The surface we want to cover is a shallow patch on a nucleotidyltransferase domain protein from a Dehalococcoidia bacterium, where one face of a helix meets the edge of a strand and a few loops close in around them. It is a mixed surface, with greasy side chains in the middle and charged ones of both signs around them. The binder is a nanobody, a single antibody domain that reaches its target mainly through three loops, CDR1, CDR2 and CDR3.

The target sequence: MDKIVLDKRDKIARLCKKYGVKRLDVVGDVTVGLSGRGSRDLDFLASFHDPDAPNRGGWNAPQFKLAVDLEDLFEGELDRVVVGIEGEYKHPSVKPWIEKIREVVYADS

The starting nanobody: QVQLVESGGGLVQAGGSLRLSCAASGFTRIPRGSAWYRQAPGKEREWVAAIDLLLGTTKYADSVKGRFTISRDNAKNTVYLQMNSLKPEDTAVYYCYVFDRREYWGQGTQVTVSA

Structure prediction before any mutation:
């Protein structure tokens, strides 16, 4: 797991609790769906205790608010944080690769 | 300065189709997400469709699933709403919405569906 993520695990856990996150995984510095930014981007995958929470329209969806707060947490270290929803892939062919590289950052038991 | 310009609204018969466009300017990076909202006279503004502009995933209100498709062209900073099988109940002003840390709204475009 990237050291910048490890150093902030307690703060990440507080953000996850704030937004009702059940599980958050880091999937590395990937460009799937991104603007082609370099190594200063991080992608996360989230599942929520309320499985309908990501279906809220616009800014009310918790994954977007979580992504903004994570970017603020990593200010000066990352250019962008992306939060995807567990099981929702634009291109399902990326799933095997995601499963190989993903690491658990937060899990609410 | 961020600006959102909607186009493509108009008058159409029930069962017809329209395609709305939302051209965005003034963003320094691809925005995080976009959506379409609509407001009929005397009603509250309601969410219609959303797209994660970074991941490409889409969501729809139940009332439009299977009839409307939200899409994007990030190279043009443009979001589209393809509206098929239109009903009189779809009559509203349609607003483009973009979010990246802040909310941005377009001016709205009128869609009128006649019986």
């Amino acid at each position: 797991m990237d050291k910048i993520v490890l150093d902030k695990r307690d703060k990440i856990a507080r953000l996850c609790k704030k937004y009702g996150v059940k599980r958050l995984d880091v999937v590395g510095d990937v460009t799937v769906g991104l603007s082609g930014r370099g190594s200063r981007d991080l992608d996360f995958l989230a599942s929520f205790h309320d499985p309908d929470a990501p279906n809220r329209g616009g800014w009310n969806a918790p994954q977007f608010k979580l992504a903004v707060d994570l970017e603020d947490l990593f200010e000066g270290e990352l250019d962008r944080v992306v939060v995807g929803i567990e099981g929702e892939y634009k291109h399902p062919s990326v799933k095997p690769w995601i499963e190989k590289i993903r690491e658990v950052v937060y899990a609410d038991s | 300065q961020v600006q959102l310009v909607e186009s493509g609204g108009g008058l159409v018969q029930a069962g017809g189709s329209l395609r709305l466009s939302c051209a965005a300017s003034g963003f320094t990076r691809i925005p995080r997400g976009s959506a379409w909202y609509r407001q009929a006279p005397g009603k509250e503004r309601e969410w219609v469709a959303a797209i994660d502009l970074l991941l490409g995933t889409t969501k729809y209100a139940d009332s439009v699933k299977g009839r409307f498709t939200i899409s994007r062209d990030n190279a043009k900073n443009t979001v589209y709403l393809q509206m098929n099988s239109l009903k009189p109940e779809d009559t509203a002003v349609y607003y483009c919405y973009v979010f990246d840390r802040r909310e941005y709204w377009g001016q709205g475009t009128q869609v009128t569906v006649s019986a």

Both chains are numbered straight through from their first residue, so these are not standard antibody numbers. On the target, the helix offers F64, A67, V68, E71 and D72, the strand offers R80 to G84, and the loops add N55, G57, G58, W59, D79, E88 and K90. In the starting nanobody, CDR1 brings R29 and R32 to the acidic E71. CDR2 lays L54 and L55 against the strand, while K59 pairs with E88. In CDR3, Y97 and F99 meet W59, F99 also reaches F64, D100 pairs with R80, and R101 pairs with E71 and D72.

Everything that follows, structures and binding outcomes alike, is computed, and none of it has been measured. Each round makes one substitution in the parent, the best design so far.

The first round is R32Y, in CDR1, and it is predicted to impair binding severely. In the parent, R32 forms a salt bridge with the target's E71, hydrogen-bonds to the backbone of V81 and rests against F64 and A67. Y32 keeps hydrogen bonds to E71 and V81 but loses the charge pairing and the contact with F64. That loss may contribute, though the contacts that survive make so large a drop hard to explain. R32 stays.

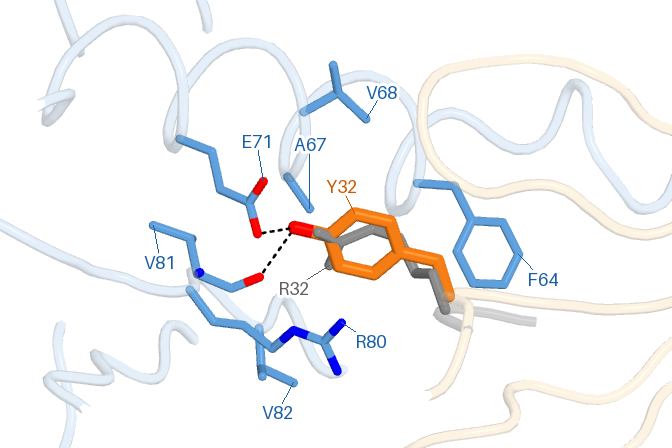
R32Y, with the old side chain in gray, the new one in orange and target residues including F64, E71 and V81 in blue. Here and below, any dashes link polar atoms that lie close in one sampled model; only those that persist from model to model count as bonds in the text.

Next comes I30T, also in CDR1, which is predicted to improve binding. I30 sits against the target's S35, and its backbone hydrogen-bonds to R80. T30 keeps that backbone bond and gives up the contact with S35, while the binder's Y37 now touches G58. A plausible reading is that a greasy isoleucine gains little beside a polar serine, so a smaller, polar side chain suits the spot better. I30T is carried forward into the parent.

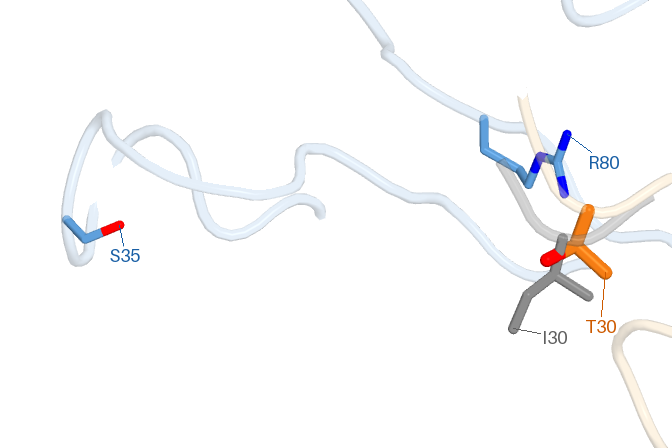
I30T beside the target's S35 and R80.

With T30 in place, the next round tries G33Q, and this too is predicted to improve binding. G33 has no side chain and only grazes F64. Q33 hydrogen-bonds to the backbone of G58 and lies against both G58 and F64, although R32 loses its own contact with F64. The likely gain is simple: a polar side chain of useful length now fills a place where there was almost nothing. G33Q joins I30T in the parent.

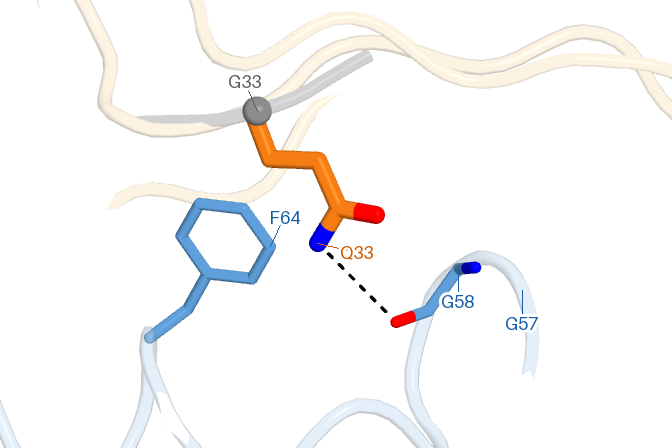
G33Q reaching toward the target's G57, G58 and F64.

Now to CDR3 and F99P, which is predicted to impair binding drastically. In the current parent, F99 rests on the target's F64 and V68. The model finds no reliable placement for the proline variant, so there are no new contacts to read. Proline has no aromatic ring, and losing that broad greasy surface probably hurts here. F99 stays.

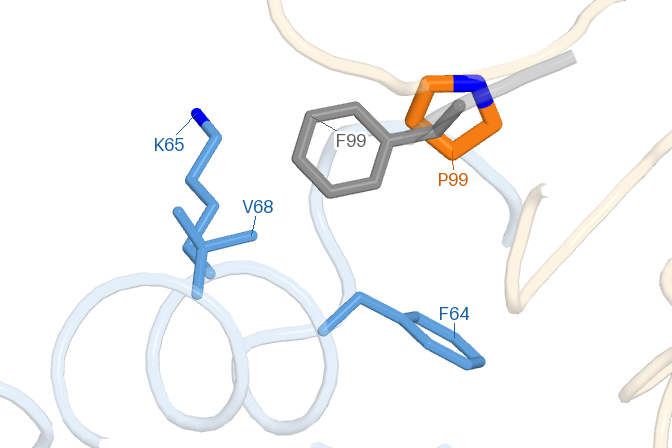
F99P laid onto the parent's pose, near the target's F64, K65 and V68.

The same position gets a gentler test in F99Y, which keeps the ring and adds a hydroxyl. Even so, the prediction is a severe loss of binding, again without a dependable pose. Since F99's partners, F64 and V68, are both greasy, the added polar group may be what this spot won't accept. The parent is unchanged.

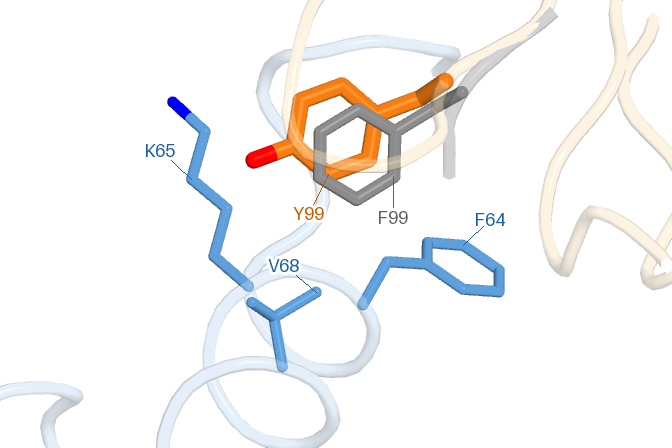
F99Y laid onto the parent's pose, near the target's F64, K65 and V68.

R32Y now returns, this time in a parent that carries T30 and Q33, and binding is predicted to stay about the same. R32 here holds E71 by a salt bridge, bonds to the V81 backbone and touches A67 and V68. Y32 keeps hydrogen bonds to E71 and V81 and spreads over F64, A67, V68 and R80, while the binder's R101 picks up a salt bridge with E71. Those added contacts may offset the lost charge pairing. One substitution has now had two quite different outcomes, so its effect depends on its surroundings. With no gain to keep, R32 remains.

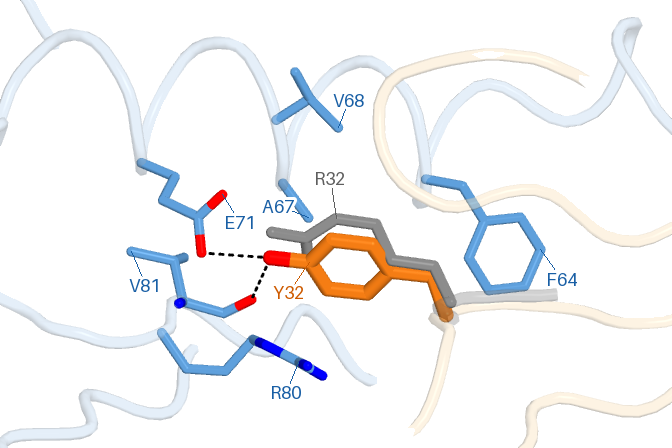
R32Y in the later parent, with the target's F64, A67, V68, E71, R80 and V81.

One position earlier is P31R, and it is predicted to impair binding severely. P31 makes no steady contact with the target, so no lost contact explains the result, and the variant has no trustworthy pose to consult. Proline does restrain a loop's backbone, and losing that restraint could disturb the neighbors that do the binding. P31 stays.

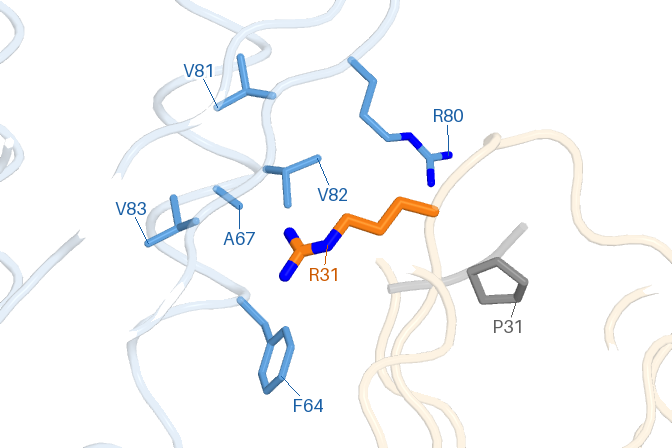
P31R laid onto the parent's pose, with nearby target residues including F64, A67, R80 and V82.

R29S follows, and it is predicted to impair binding, though less drastically. R29 forms a salt bridge with E71, hydrogen-bonds to the backbone of D79 and lies along R80, despite the like charges. S29 is left with only a light brush against R80. Elsewhere R32 moves against R80, D100 pairs with R80, and R101 pairs with E71, but the prediction suggests these don't make up the loss. Serine is short and uncharged, so it can't replace the arginine's pairing with E71. The arginine is kept.

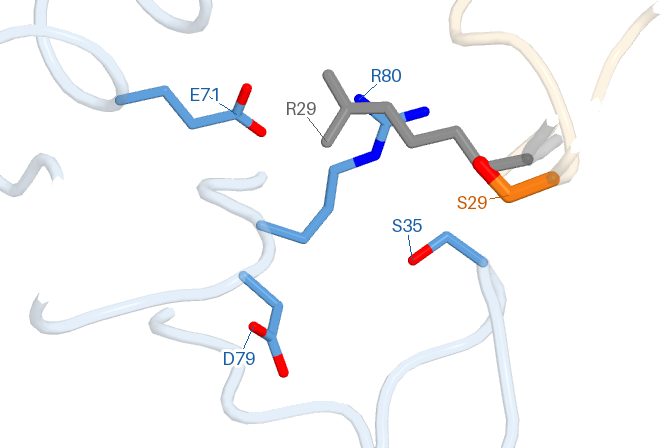
R29S near the target's S35, E71, D79 and R80.

In CDR2, L55I swaps one greasy side chain for another of the same size, and it is predicted to impair binding severely. L55 sits against V82 on the target's strand. Isoleucine branches closer to the backbone, so its shape may not suit the same place, but with no reliable pose the contacts can't confirm that. L55 stays.

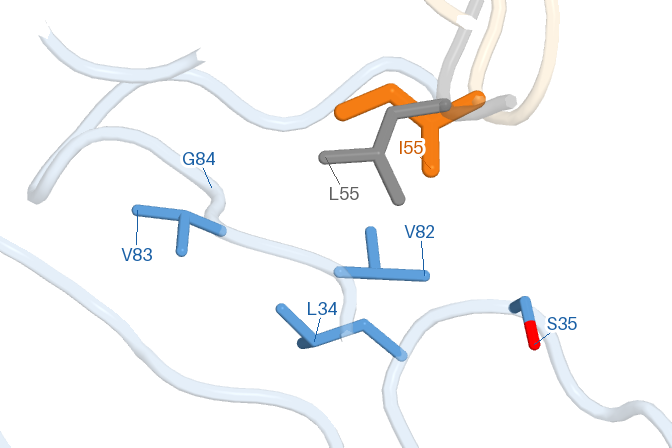
L55I laid onto the parent's pose, near the target's L34, S35, V82, V83 and G84.

Y97W, in CDR3, exchanges one aromatic residue for a larger one, and the predicted result is a drastic loss of binding. Y97 lies against the target's G58 and W59. Tryptophan could in principle offer more surface, yet the model can't place the variant with any certainty. Its extra bulk may be too much for the space, and the tyrosine is retained.

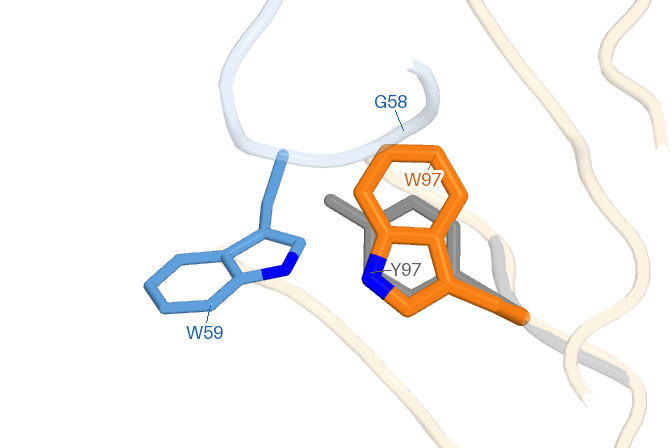
Y97W laid onto the parent's pose, beside the target's G58 and W59.

Position 32 comes up again with R32P, which is predicted to impair binding severely. All of R32's work is at stake: the salt bridge with E71, the hydrogen bond to the V81 backbone, and the contacts with A67 and V68. Proline has no long side chain that can hydrogen-bond, whereas both arginine and tyrosine do, and that probably matters. No dependable pose emerges, and R32 stays.

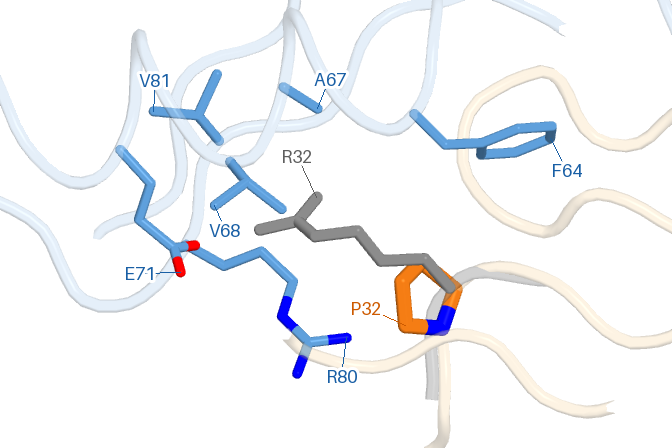
R32P laid onto the parent's pose, with target residues including A67, V68, E71 and V81.

Then P31D puts a negative charge where P31R put a positive one, and it is likewise predicted to impair binding severely. There is still no steady target contact at this position to explain it, and no reliable pose. Because both charges fail, the sign of the charge can't be the whole story. What the two variants share is the loss of proline, which again points, tentatively, to the loop's shape. P31 is kept.

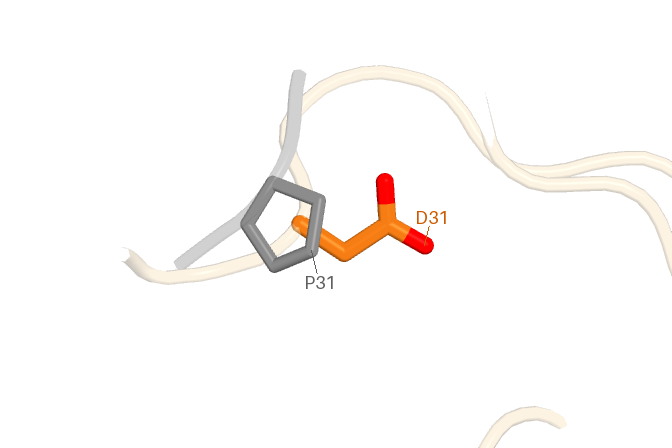
P31D laid onto the parent's pose, where no target residue lies close enough to be drawn.

G56Y places a large side chain at a CDR2 glycine, and it is predicted to impair binding severely. G56 makes only slight contact with the target's K90, and Y56 makes no steady contact at all. Meanwhile the whole pose shifts: Y37 and Y97 both lose their contact with W59, and T57 loses K90. The new bulk probably pushes the nanobody out of its seat. The glycine remains.

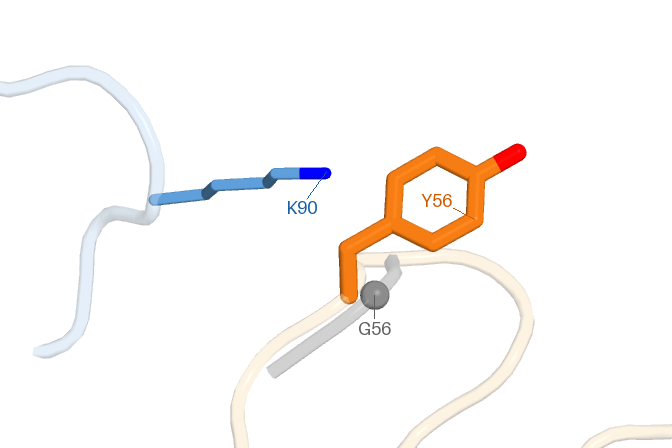
G56Y near the target's K90.

Back in CDR1, R29L keeps a fairly large side chain but removes its charge, and it is predicted to impair binding severely. Leucine can't form the salt bridge with E71 or the hydrogen bond to the D79 backbone. As with R29S, losing the positive charge is the likeliest reason, though here the variant has no reliable pose. R29 stays.

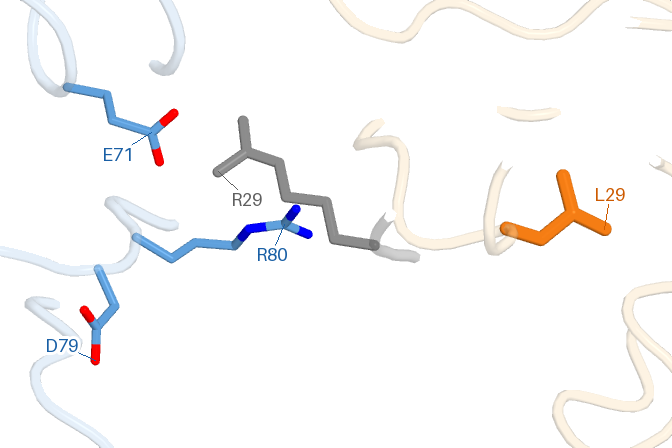
R29L laid onto the parent's pose, near the target's E71, D79 and R80.

R101H, in CDR3, is predicted to impair binding severely. R101 lies against V68 and forms a salt bridge with D72. Histidine is shorter and mostly uncharged at neutral pH, so it is probably a weaker partner for that acid. The model gives no dependable placement, and the arginine stays.

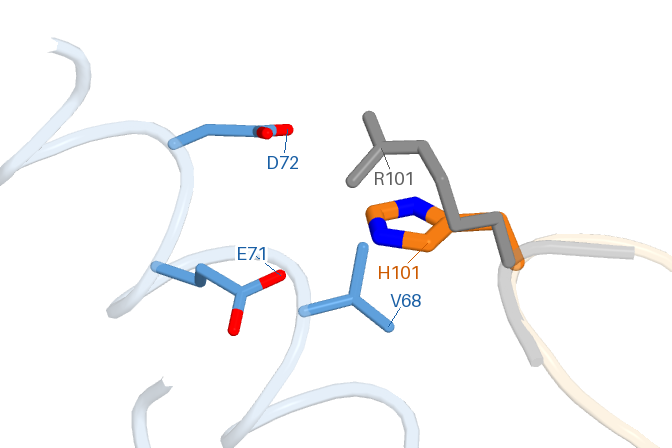
R101H laid onto the parent's pose, near the target's V68, E71 and D72.

Next door is D100L, and it too is predicted to impair binding drastically. The contacts don't account for this, because D100 has no steady partner in the current parent. It did pair with R80 in the starting design, and it does so again in the R29S variant, so leucine may remove a useful negative charge close to that arginine. That remains a guess, and D100 is kept.

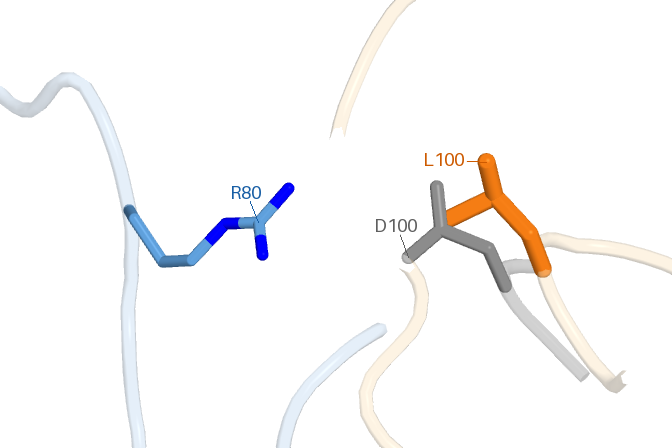
D100L laid onto the parent's pose, near the target's R80.

T57R, in CDR2, is predicted to leave binding about the same, despite a busy new set of contacts. T57 touches K90. R57 forms a salt bridge with E88, hydrogen-bonds to N55 and the P54 backbone, and lies against P54 and I85. D100 also pairs with R80, and R101 with E71. Against that, K59 loses its salt bridge with E88, and L54 loses V82. To some extent, then, one positive residue seems to take over another's partner. T57 stays in the parent.

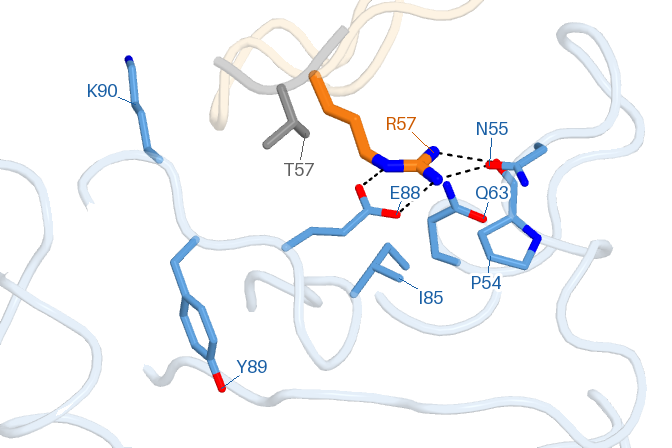
T57R among target residues including P54, N55, I85, E88 and K90.

L55F returns to the leucine in CDR2, and it is predicted to impair binding. F55 leaves V82 and settles against L45, G84 and E88, while T57 trades K90 for E88. D100 gains a salt bridge with R80, and R101 one with E71, yet the balance is still unfavorable. The larger ring probably doesn't fit where leucine does. L55 stays.

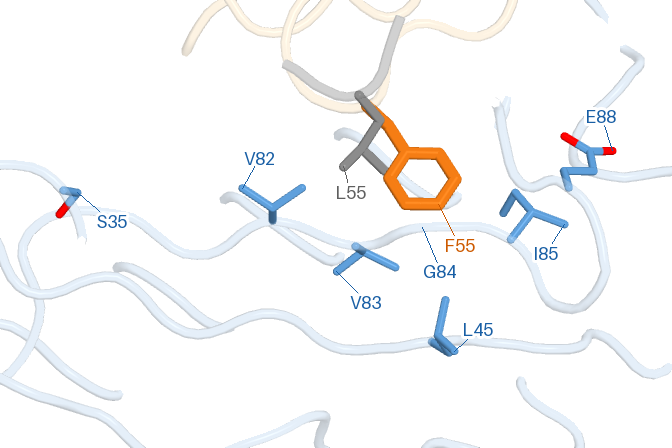
L55F near target residues including L45, V82, G84 and E88.

That leaves the parent with I30T/G33Q as the best design, and it is predicted to bind far better than the starting nanobody. Each substitution was predicted to help when it was added, G33Q with T30 already present.

The final nanobody: QVQLVESGGGLVQAGGSLRLSCAASGFTRTPRQSAWYRQAPGKEREWVAAIDLLLGTTKYADSVKGRFTISRDNAKNTVYLQMNSLKPEDTAVYYCYVFDRREYWGQGTQVTVSA

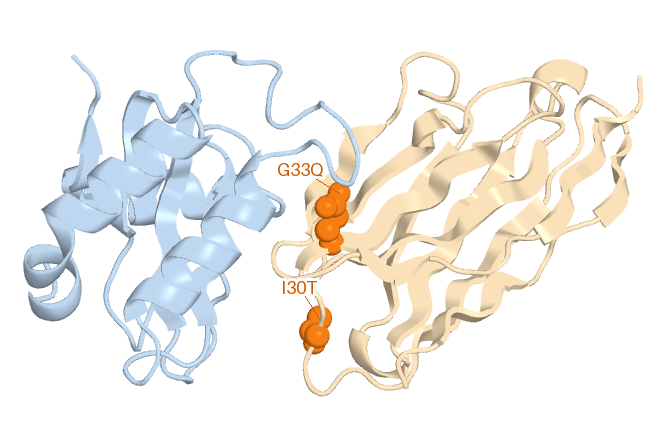
The whole final complex, with the target in pale blue, the nanobody in pale orange and the substituted side chains at positions 30 and 33 as orange spheres.

So what does this target want from a binder? The predictions favor positive side chains facing the helix's acids. At position 29 that means arginine, for E71 and the D79 backbone, since both serine and leucine lose out. At 101 it means arginine again, for D72 and V68, with histidine a poor stand-in. Position 32 is more forgiving: arginine serves well, tyrosine is costly in the original design but about equal beside T30 and Q33, and proline fails.

Around the greasy center, the predictions favor a close fit over sheer size. Position 99 wants phenylalanine against F64 and V68, without an added hydroxyl. Position 97 wants tyrosine beside G58 and W59, not tryptophan. Position 55 wants leucine against V82, as both isoleucine and phenylalanine do worse.

Polar side chains also have a place. Threonine at 30 is favored over isoleucine near S35, and glutamine at 33 over glycine, where it can reach the G58 backbone and F64. At 57, threonine and arginine come out about even, so an extra salt bridge there is no sure gain.

Finally, residues that touch little may still matter. The predictions favor keeping P31, G56 and D100, although the contacts explain G56 better than the other two. L54 and K59 also touch the target, but neither was varied, so their importance remains open. What to avoid, on this evidence, is bulk at G56, lost charge at 29 or 101, and the assumption that a similar side chain will do the same job.